An antibody Fv against a PIN domain-like protein from Kosmotoga, one variant at a time

The target was a nucleic acid-binding protein containing a PIN domain-like fold, from the bacterium Kosmotoga, and possibly one domain of it. Many PIN domains are nucleases that cut RNA. The binder was an antibody Fv, a heavy and a light variable domain, written H: and L: here, with residues numbered straight along each chain. Residues without a prefix belong to the target.

Target sequence: MFILDNTVLSNFFTIQNIDLLSKILENNVIVPSFVRDEFYMTKRHSEVSLPFPLQEIESSNFELFKRSFYASSYRGLHDGEISCIYLAAIKYVNSTILTDDKLARKYCKDFGIEVHGSVYILALGVIKNLITESCAELYLAKMKQKGFWLNENITVSAVLKNIKLKK

Starting design, heavy chain then light chain: VH: QVQLVQSGAEVKKPGASVKVSCKASGYNLDDLAIHWVRQAPGQRLEWMGDINLDNGFTGYNQKFKGRVTITRDTSASTAYMELSSLRSEDTAVYYCARNDKFAFDSWGQGTLVTVSS VL: DIVMTQSPLSLPVTPGEPASISCRSRQSLQVENYPTLVAWYLQKPGQSPQLLIYKASNRFSGVPDRFSGSGSGTDFTLKISRVEAEDVGVYYCFQLQFLPLTFGGGTKLEIK

All the structures and binding outcomes here were computed, not measured, and any of them could be mistaken. The starting design had no trustworthy placement on the target. We could say which loop a residue sat in, but not which target residue it met. Each variant was compared with the best design so far.

We began with H:D54Q in the second heavy loop, L:Y34P in the first light loop and L:L99F in the third. These mutations in the binder were predicted to weaken binding to the target. Neither the old side chains nor the new ones had a dependable position, so no contact explains the result. One possible factor was the loss of the tyrosine's ring and hydroxyl at L:34, since proline offers neither. The starting design stayed the best so far.

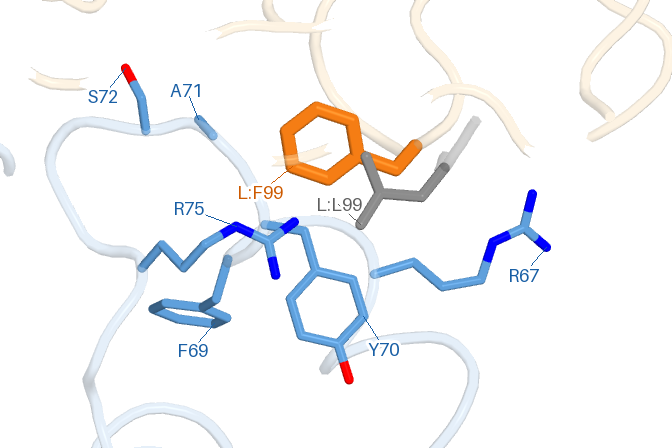
Close-up of L:L99F, with the old side chain gray, the new one orange and target residues blue, among them R67, Y70, A71 and R75. Each close-up shows one of several predicted models, with close polar atoms joined by dashes; only those that persist from model to model count as bonds in the text.

Next came L:N33L and L:Y34I in the first light loop, with L:F98E in the third. Comment attached to the trio: predicted to hurt binding. The placement was again unreliable before and after. Glutamate put a negative charge where phenylalanine had offered a greasy ring, which may have counted against L:F98E, but the three mutations were never separated. None was kept.

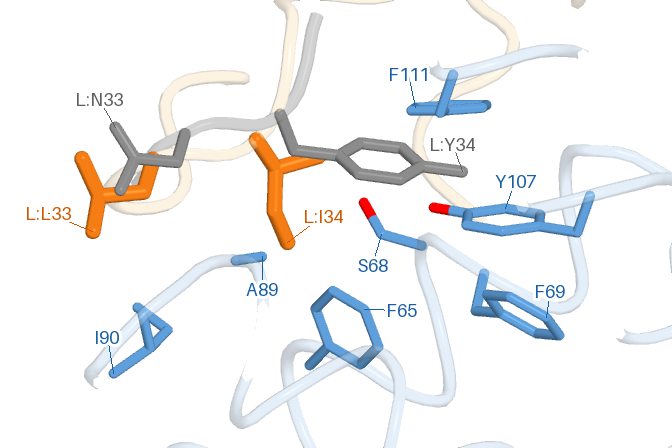
Close-up of L:Y34I and L:N33L, with target residues including F65, A89, I90 and Y107.

The following variant carried H:G59Y in the second heavy loop, H:F102L in the third, and L:L96I in the third light loop. Predicted engagement of the target by this variant waned. With no reliable contacts on either side of the change, the cause stayed open. Leucine is greasy like phenylalanine but lacks the flat aromatic ring, and that loss at H:102 may have mattered. The best design so far was unchanged.

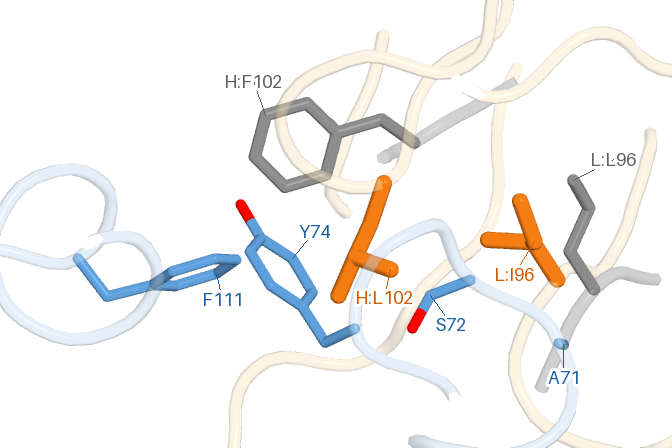
Close-up of H:F102L and L:L96I, with target residues A71, S72, Y74 and F111.

Then four mutations went in together: H:D50G in the second heavy loop, H:K101P in the third, L:V31I in the first light loop and L:Q97L in the third. Introduce them and what you got was a predicted decline in binding. The contacts could not say why, because neither version settled dependably on the target. Glycine removed the whole charged side chain of H:D50, a plausible cost. All four were dropped.

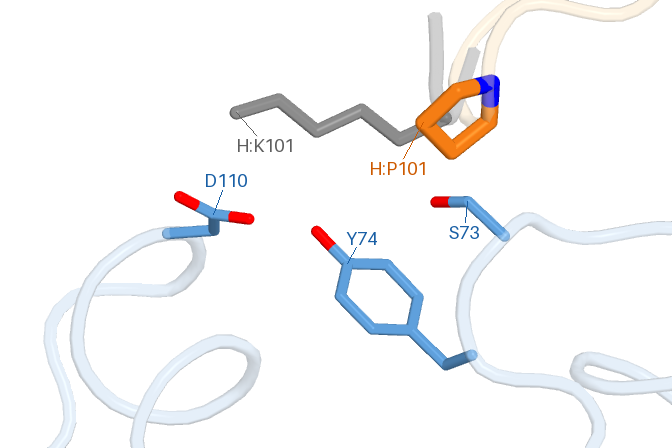
Close-up of H:K101P, with target residues S73, Y74 and D110.

Another variant combined H:F57L in the second heavy loop with L:Q97I and L:L99H, both in the third light loop. These mutations in the binder were predicted to weaken binding to the target. No trusted contact was available for any of the three, old or new. Histidine is more polar than leucine, so L:L99H may have given up some greasy surface. The starting design remained in place.

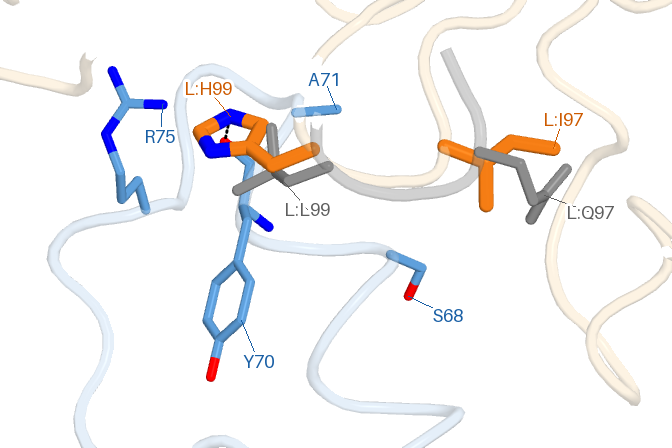
Close-up of L:L99H and L:Q97I, with target residues S68, Y70, A71 and R75.

Three heavy-chain mutations followed: H:D50Q and H:F57M in the second loop, and H:F102P in the third. Comment attached to them: predicted to hurt binding. The modelled placements were too uncertain to read contacts from. Glutamine is polar but uncharged, so H:50 lost its negative charge, which may have contributed. Nothing was carried forward.

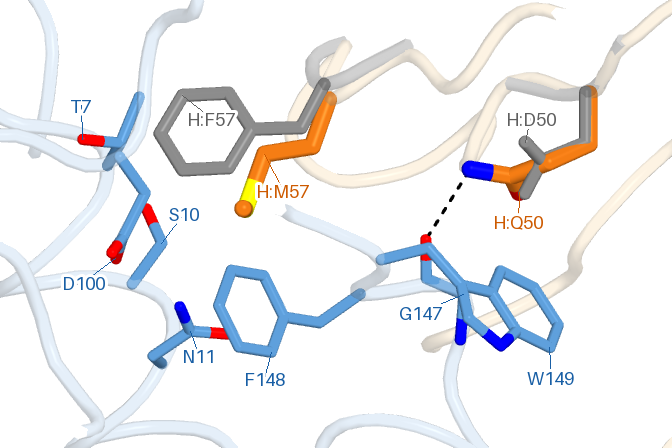
Close-up of H:F57M and H:D50Q, with the old binder laid onto the new pose and target residues including N11, D100, F148 and W149.

H:D50Y in the second heavy loop was then tried with H:N99Q in the third and L:N33L in the first light loop. Predicted engagement of the target by this variant waned. Once more there was no dependable contact to compare. At L:33, a polar asparagine had become a purely greasy leucine, and that loss of polarity may have been unwelcome. The starting design was still the best so far.

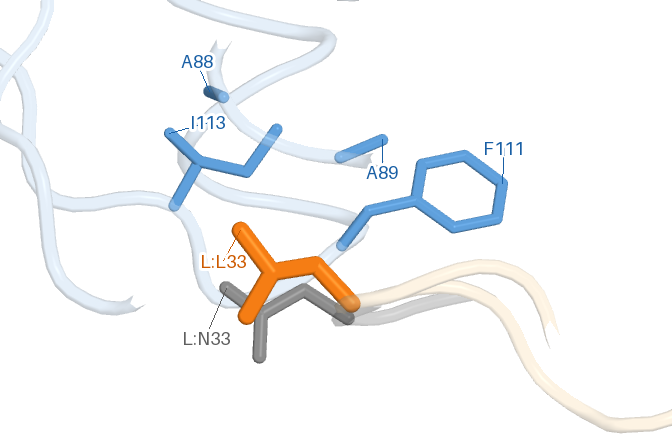
Close-up of L:N33L, with the old binder laid onto the new pose and target residues A88, A89, F111 and I113.

The next variant placed tryptophan at three positions: H:G59W in the second heavy loop, L:E32W in the first light loop and L:F98W in the third. Introduce them and what you got was a predicted decline in binding. The binder's placement was unreliable both ways. Tryptophan is the largest side chain and glycine has none, so crowding at H:59 is a reasonable guess. All three were left behind.

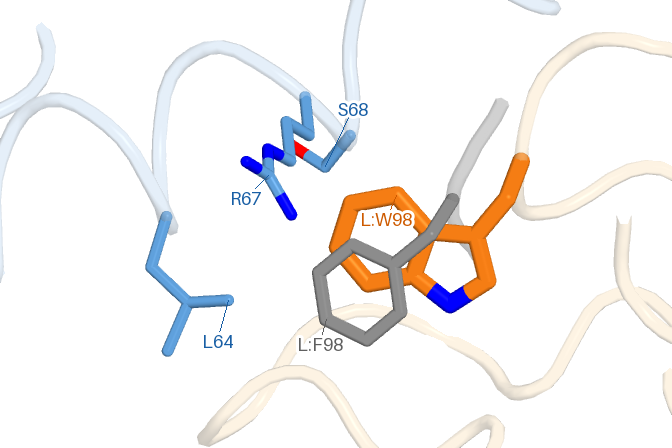
Close-up of L:F98W, with target residues L64, R67 and S68.

H:N52D and H:G59D, both in the second heavy loop, were tested with L:L96V in the third light loop. These mutations in the binder were predicted to weaken binding to the target. There were still no contacts firm enough to explain it. Two added negative charges in one loop may have been a burden, but that is only an inference. The best design so far did not move.

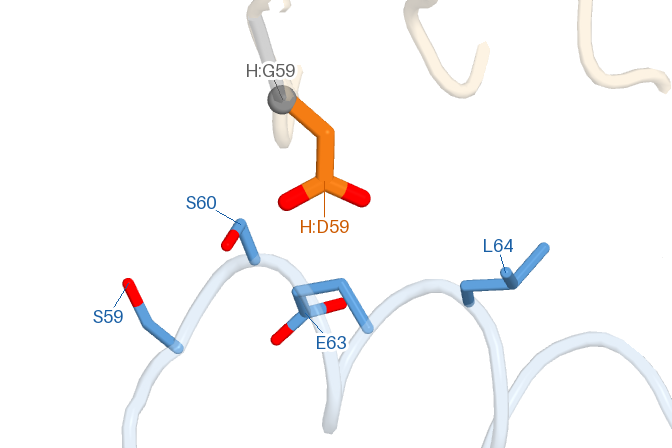
Close-up of H:G59D, with the old binder laid onto the new pose and target residues S59, S60, E63 and L64.

Now H:F57L in the second heavy loop was combined with L:V31I and L:L37K in the first light loop. Comment attached to this combination: predicted to help binding, by a large margin. The binder now had a believable placement. L:I31 rested against L64 and F65, while H:L57 made only slight contact with R75 and G76, and L:K37 met nothing consistently. Isoleucine is a little larger and greasier than valine, which may suit L64 and F65. Yet L:V31I and H:F57L had each appeared earlier in losing company, so neither earned the credit alone. All three were carried forward.

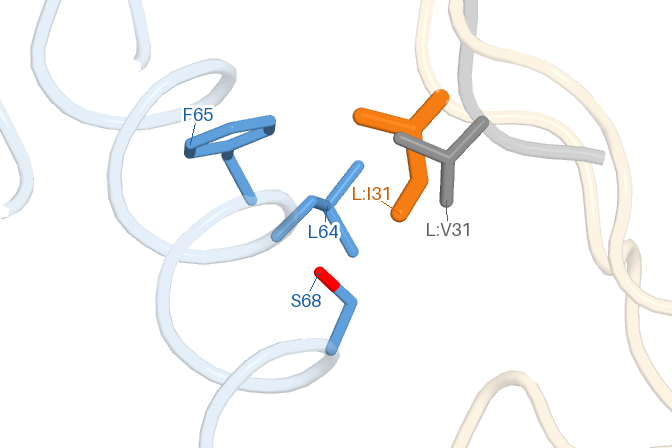
Close-up of L:V31I, with target residues L64, F65 and S68.

On that new base came H:N52F and H:G59D in the second heavy loop, L:E32M in the first light loop and L:L99I in the third. Predicted engagement of the target by this variant waned sharply. Before the change, L:E32 touched N61, Y86 and I90, hydrogen-bonded to Y86 and formed a salt bridge with K91. L:L99 lay against Y70 and A71, while H:N52 and H:G59 only grazed S73 and R75. Afterwards the dependable placement was gone. Methionine cannot supply the negative charge that had paired with K91, a likely part of the loss. The previous design was kept.

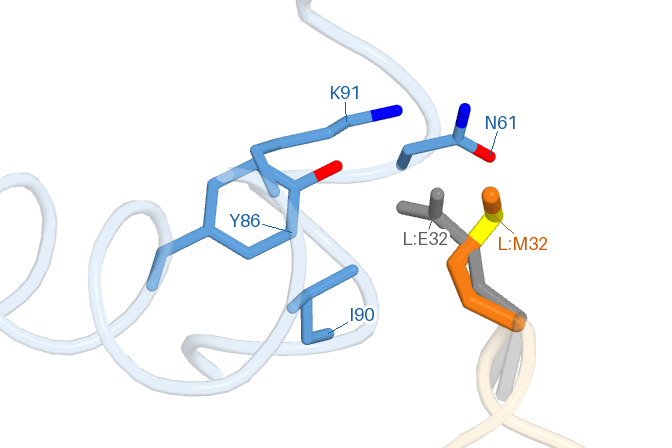
Close-up of L:E32M, with the variant laid onto the earlier design's pose and target residues N61, Y86, I90 and K91.

Four more mutations were tried on the same base: H:D31Y in the first heavy loop, H:G59Q in the second, and L:I31L and L:N33I in the first light loop. Introduce them and what you got was a large predicted decline in binding. H:D31 had formed a salt bridge with K106, though it also sat near the negative D110. L:I31 had covered L64 and F65, and L:N33 had brushed I90. None of this survived in a placement we could trust. Tyrosine is much bulkier than aspartate, and that may have been hard to fit at H:31. The base stayed as it was.

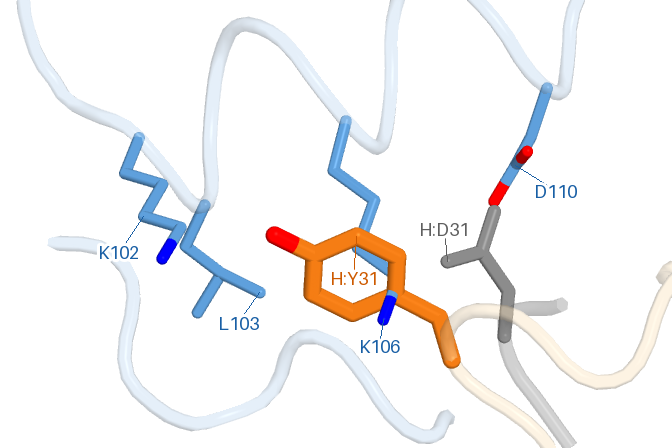
Close-up of H:D31Y, with the variant laid onto the earlier design's pose and target residues K102, L103, K106 and D110.

H:N52I in the second heavy loop was then joined by L:N33L and L:Y34T in the first light loop and L:F98Y in the third. These mutations in the binder were predicted to weaken binding to the target greatly. L:Y34 had lain against F65 and I90 and hydrogen-bonded to Y107, and L:F98 had covered R67 and S68. The variant lost its credible placement. Threonine has no aromatic ring and much less surface for F65 and I90, which may explain part of the drop. None of the four was adopted.

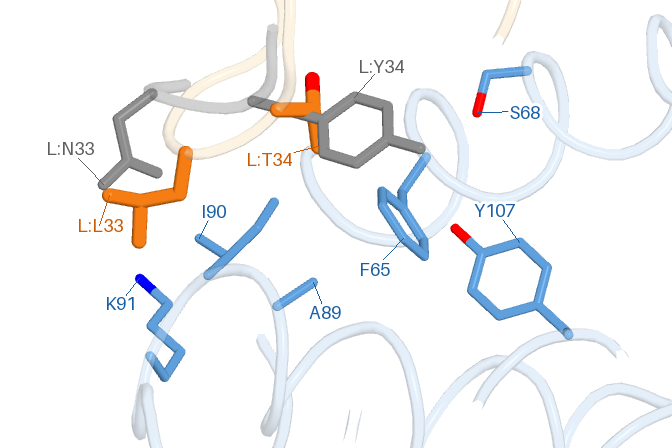
Close-up of L:Y34T and L:N33L, with the variant laid onto the earlier design's pose and target residues including F65, I90, K91 and Y107.

The next variant held H:D31N in the first heavy loop, with H:N52R and H:L57Y in the second. Comment attached to this set: predicted to help binding. H:N31 gave up the salt bridge with K106 but hydrogen-bonded to both K106 and D110. H:R52 now covered S73 and Y74 and hydrogen-bonded to Y74, despite lying near the positive K106. H:Y57 settled more firmly on R75 and G76. Elsewhere H:D50 gained a hydrogen bond to S73, while L:Y34 lost its bond to Y107. Removing a negative charge beside D110 may have eased H:31. The three were not separated, and all were carried forward.

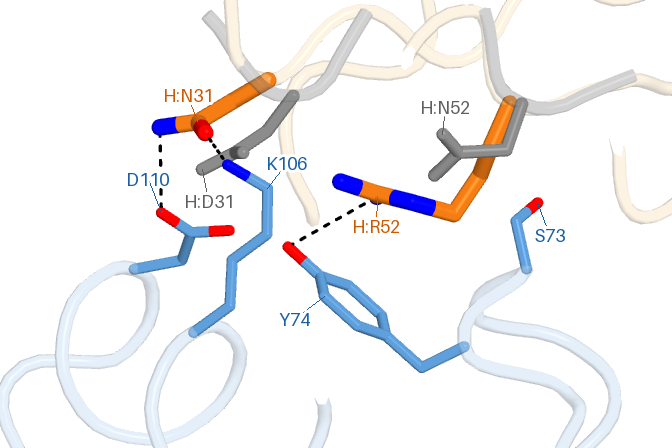
Close-up of H:N52R and H:D31N, with target residues S73, Y74, K106 and D110.

H:Y57I in the second heavy loop was then tried with H:D100H in the third, L:Q30L in the first light loop and L:L96S in the third. Predicted engagement of the target by this variant intensified. H:I57 kept R75 but let go of G76. H:H100 lightly touched D110, which H:D100 had not reached consistently, and the light-chain mutations kept their slight contacts with L64 and A71. H:R52 exchanged its hydrogen bond to Y74 for one to S73 and also reached L103. H:N31 swapped its bond to K106 for one to Y74. Losing a negative charge near D110 may have favored H:D100H. All four mutations joined the best design so far.

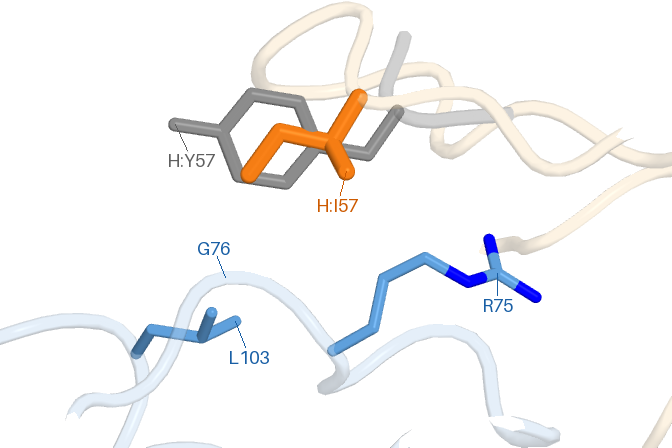
Close-up of H:Y57I, with target residues R75, G76 and L103.

From there, H:D50Q and H:G59D in the second heavy loop were combined with L:L30Y in the first light loop and L:F98I in the third. Introduce them and what you got was a large predicted decline in binding. H:D50 had formed a salt bridge with R75; H:Q50 hydrogen-bonded to S73 instead, and H:D59 took over the pairing with R75. H:R52 lost its contact with L103. L:Y30 no longer met L64 steadily, and L:I98 gave up L64, keeping only light contact with R67 and A71. Isoleucine's smaller, ringless side chain may account for that thinner cover. The preceding design was retained.

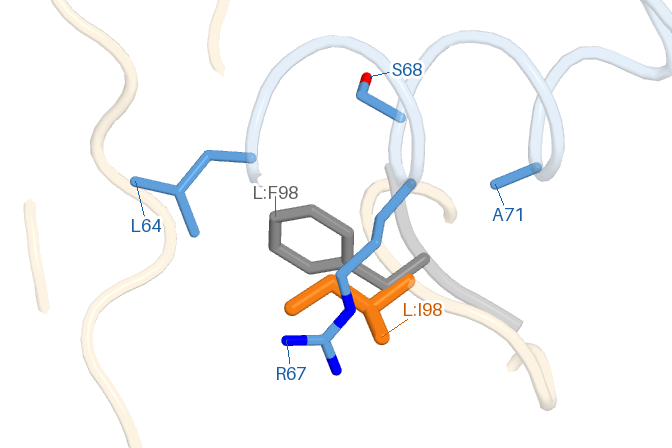
Close-up of L:F98I, with target residues L64, R67, S68 and A71.

That closed the series. The overall best was the variant with H:Y57I, H:D100H, L:Q30L and L:L96S, built on the mutations already carried forward, and it was predicted to bind far better than the starting design.

Final design, heavy chain then light chain: VH: QVQLVQSGAEVKKPGASVKVSCKASGYNLDNLAIHWVRQAPGQRLEWMGDIRLDNGITGYNQKFKGRVTITRDTSASTAYMELSSLRSEDTAVYYCARNHKFAFDSWGQGTLVTVSS VL: DIVMTQSPLSLPVTPGEPASISCRSRQSLLIENYPTKVAWYLQKPGQSPQLLIYKASNRFSGVPDRFSGSGSGTDFTLKISRVEAEDVGVYYCFQSQFLPLTFGGGTKLEIK

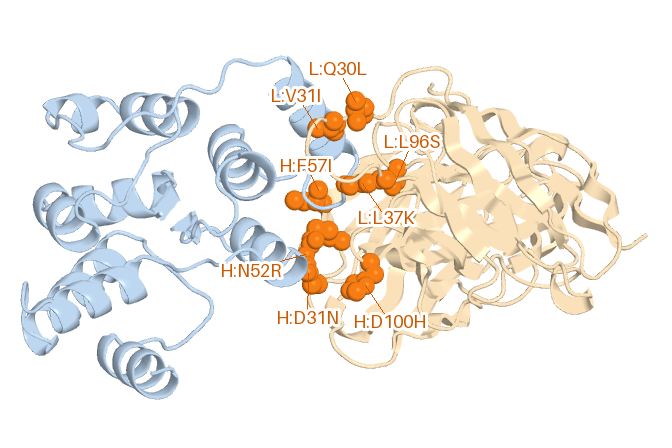
The whole final complex, with the target pale blue, the binder pale orange and the side chains that differ from the start shown as orange spheres.

What, then, did this target want from a binder? On the light-chain side, the predictions favored greasy cover. L:I31 sat on L64 and F65, L:Y34 on F65 and I90, L:F98 on L64 and R67, and L:L99 on Y70 and A71. Every replacement tried at L:34, L:98 and L:99 fell in a losing group, so keeping those residues is the safer choice. L:33 is best left as asparagine, since leucine and isoleucine appeared only in losing groups.

On the heavy-chain side, the predictions favored polar and charged residues matched to R75, S73, Y74 and K106. In the final model H:D50 paired with R75 and H:D54 with K106, and removing either charge always came with a loss. Asparagine suited H:31 and arginine suited H:52, each in winning company. H:K101 and H:F102 reached D110 and F111, and no replacement there did well. Position H:57 was more forgiving: leucine, tyrosine and isoleucine all appeared in gains, though leucine also appeared in a loss.

Finally, the predictions advised against filling H:G59. Tyrosine, tryptophan, glutamine and aspartate all lost there, even when aspartate paired with R75. Because mutations always arrived in groups, each of these lessons is a well-supported suspicion, not an isolated effect.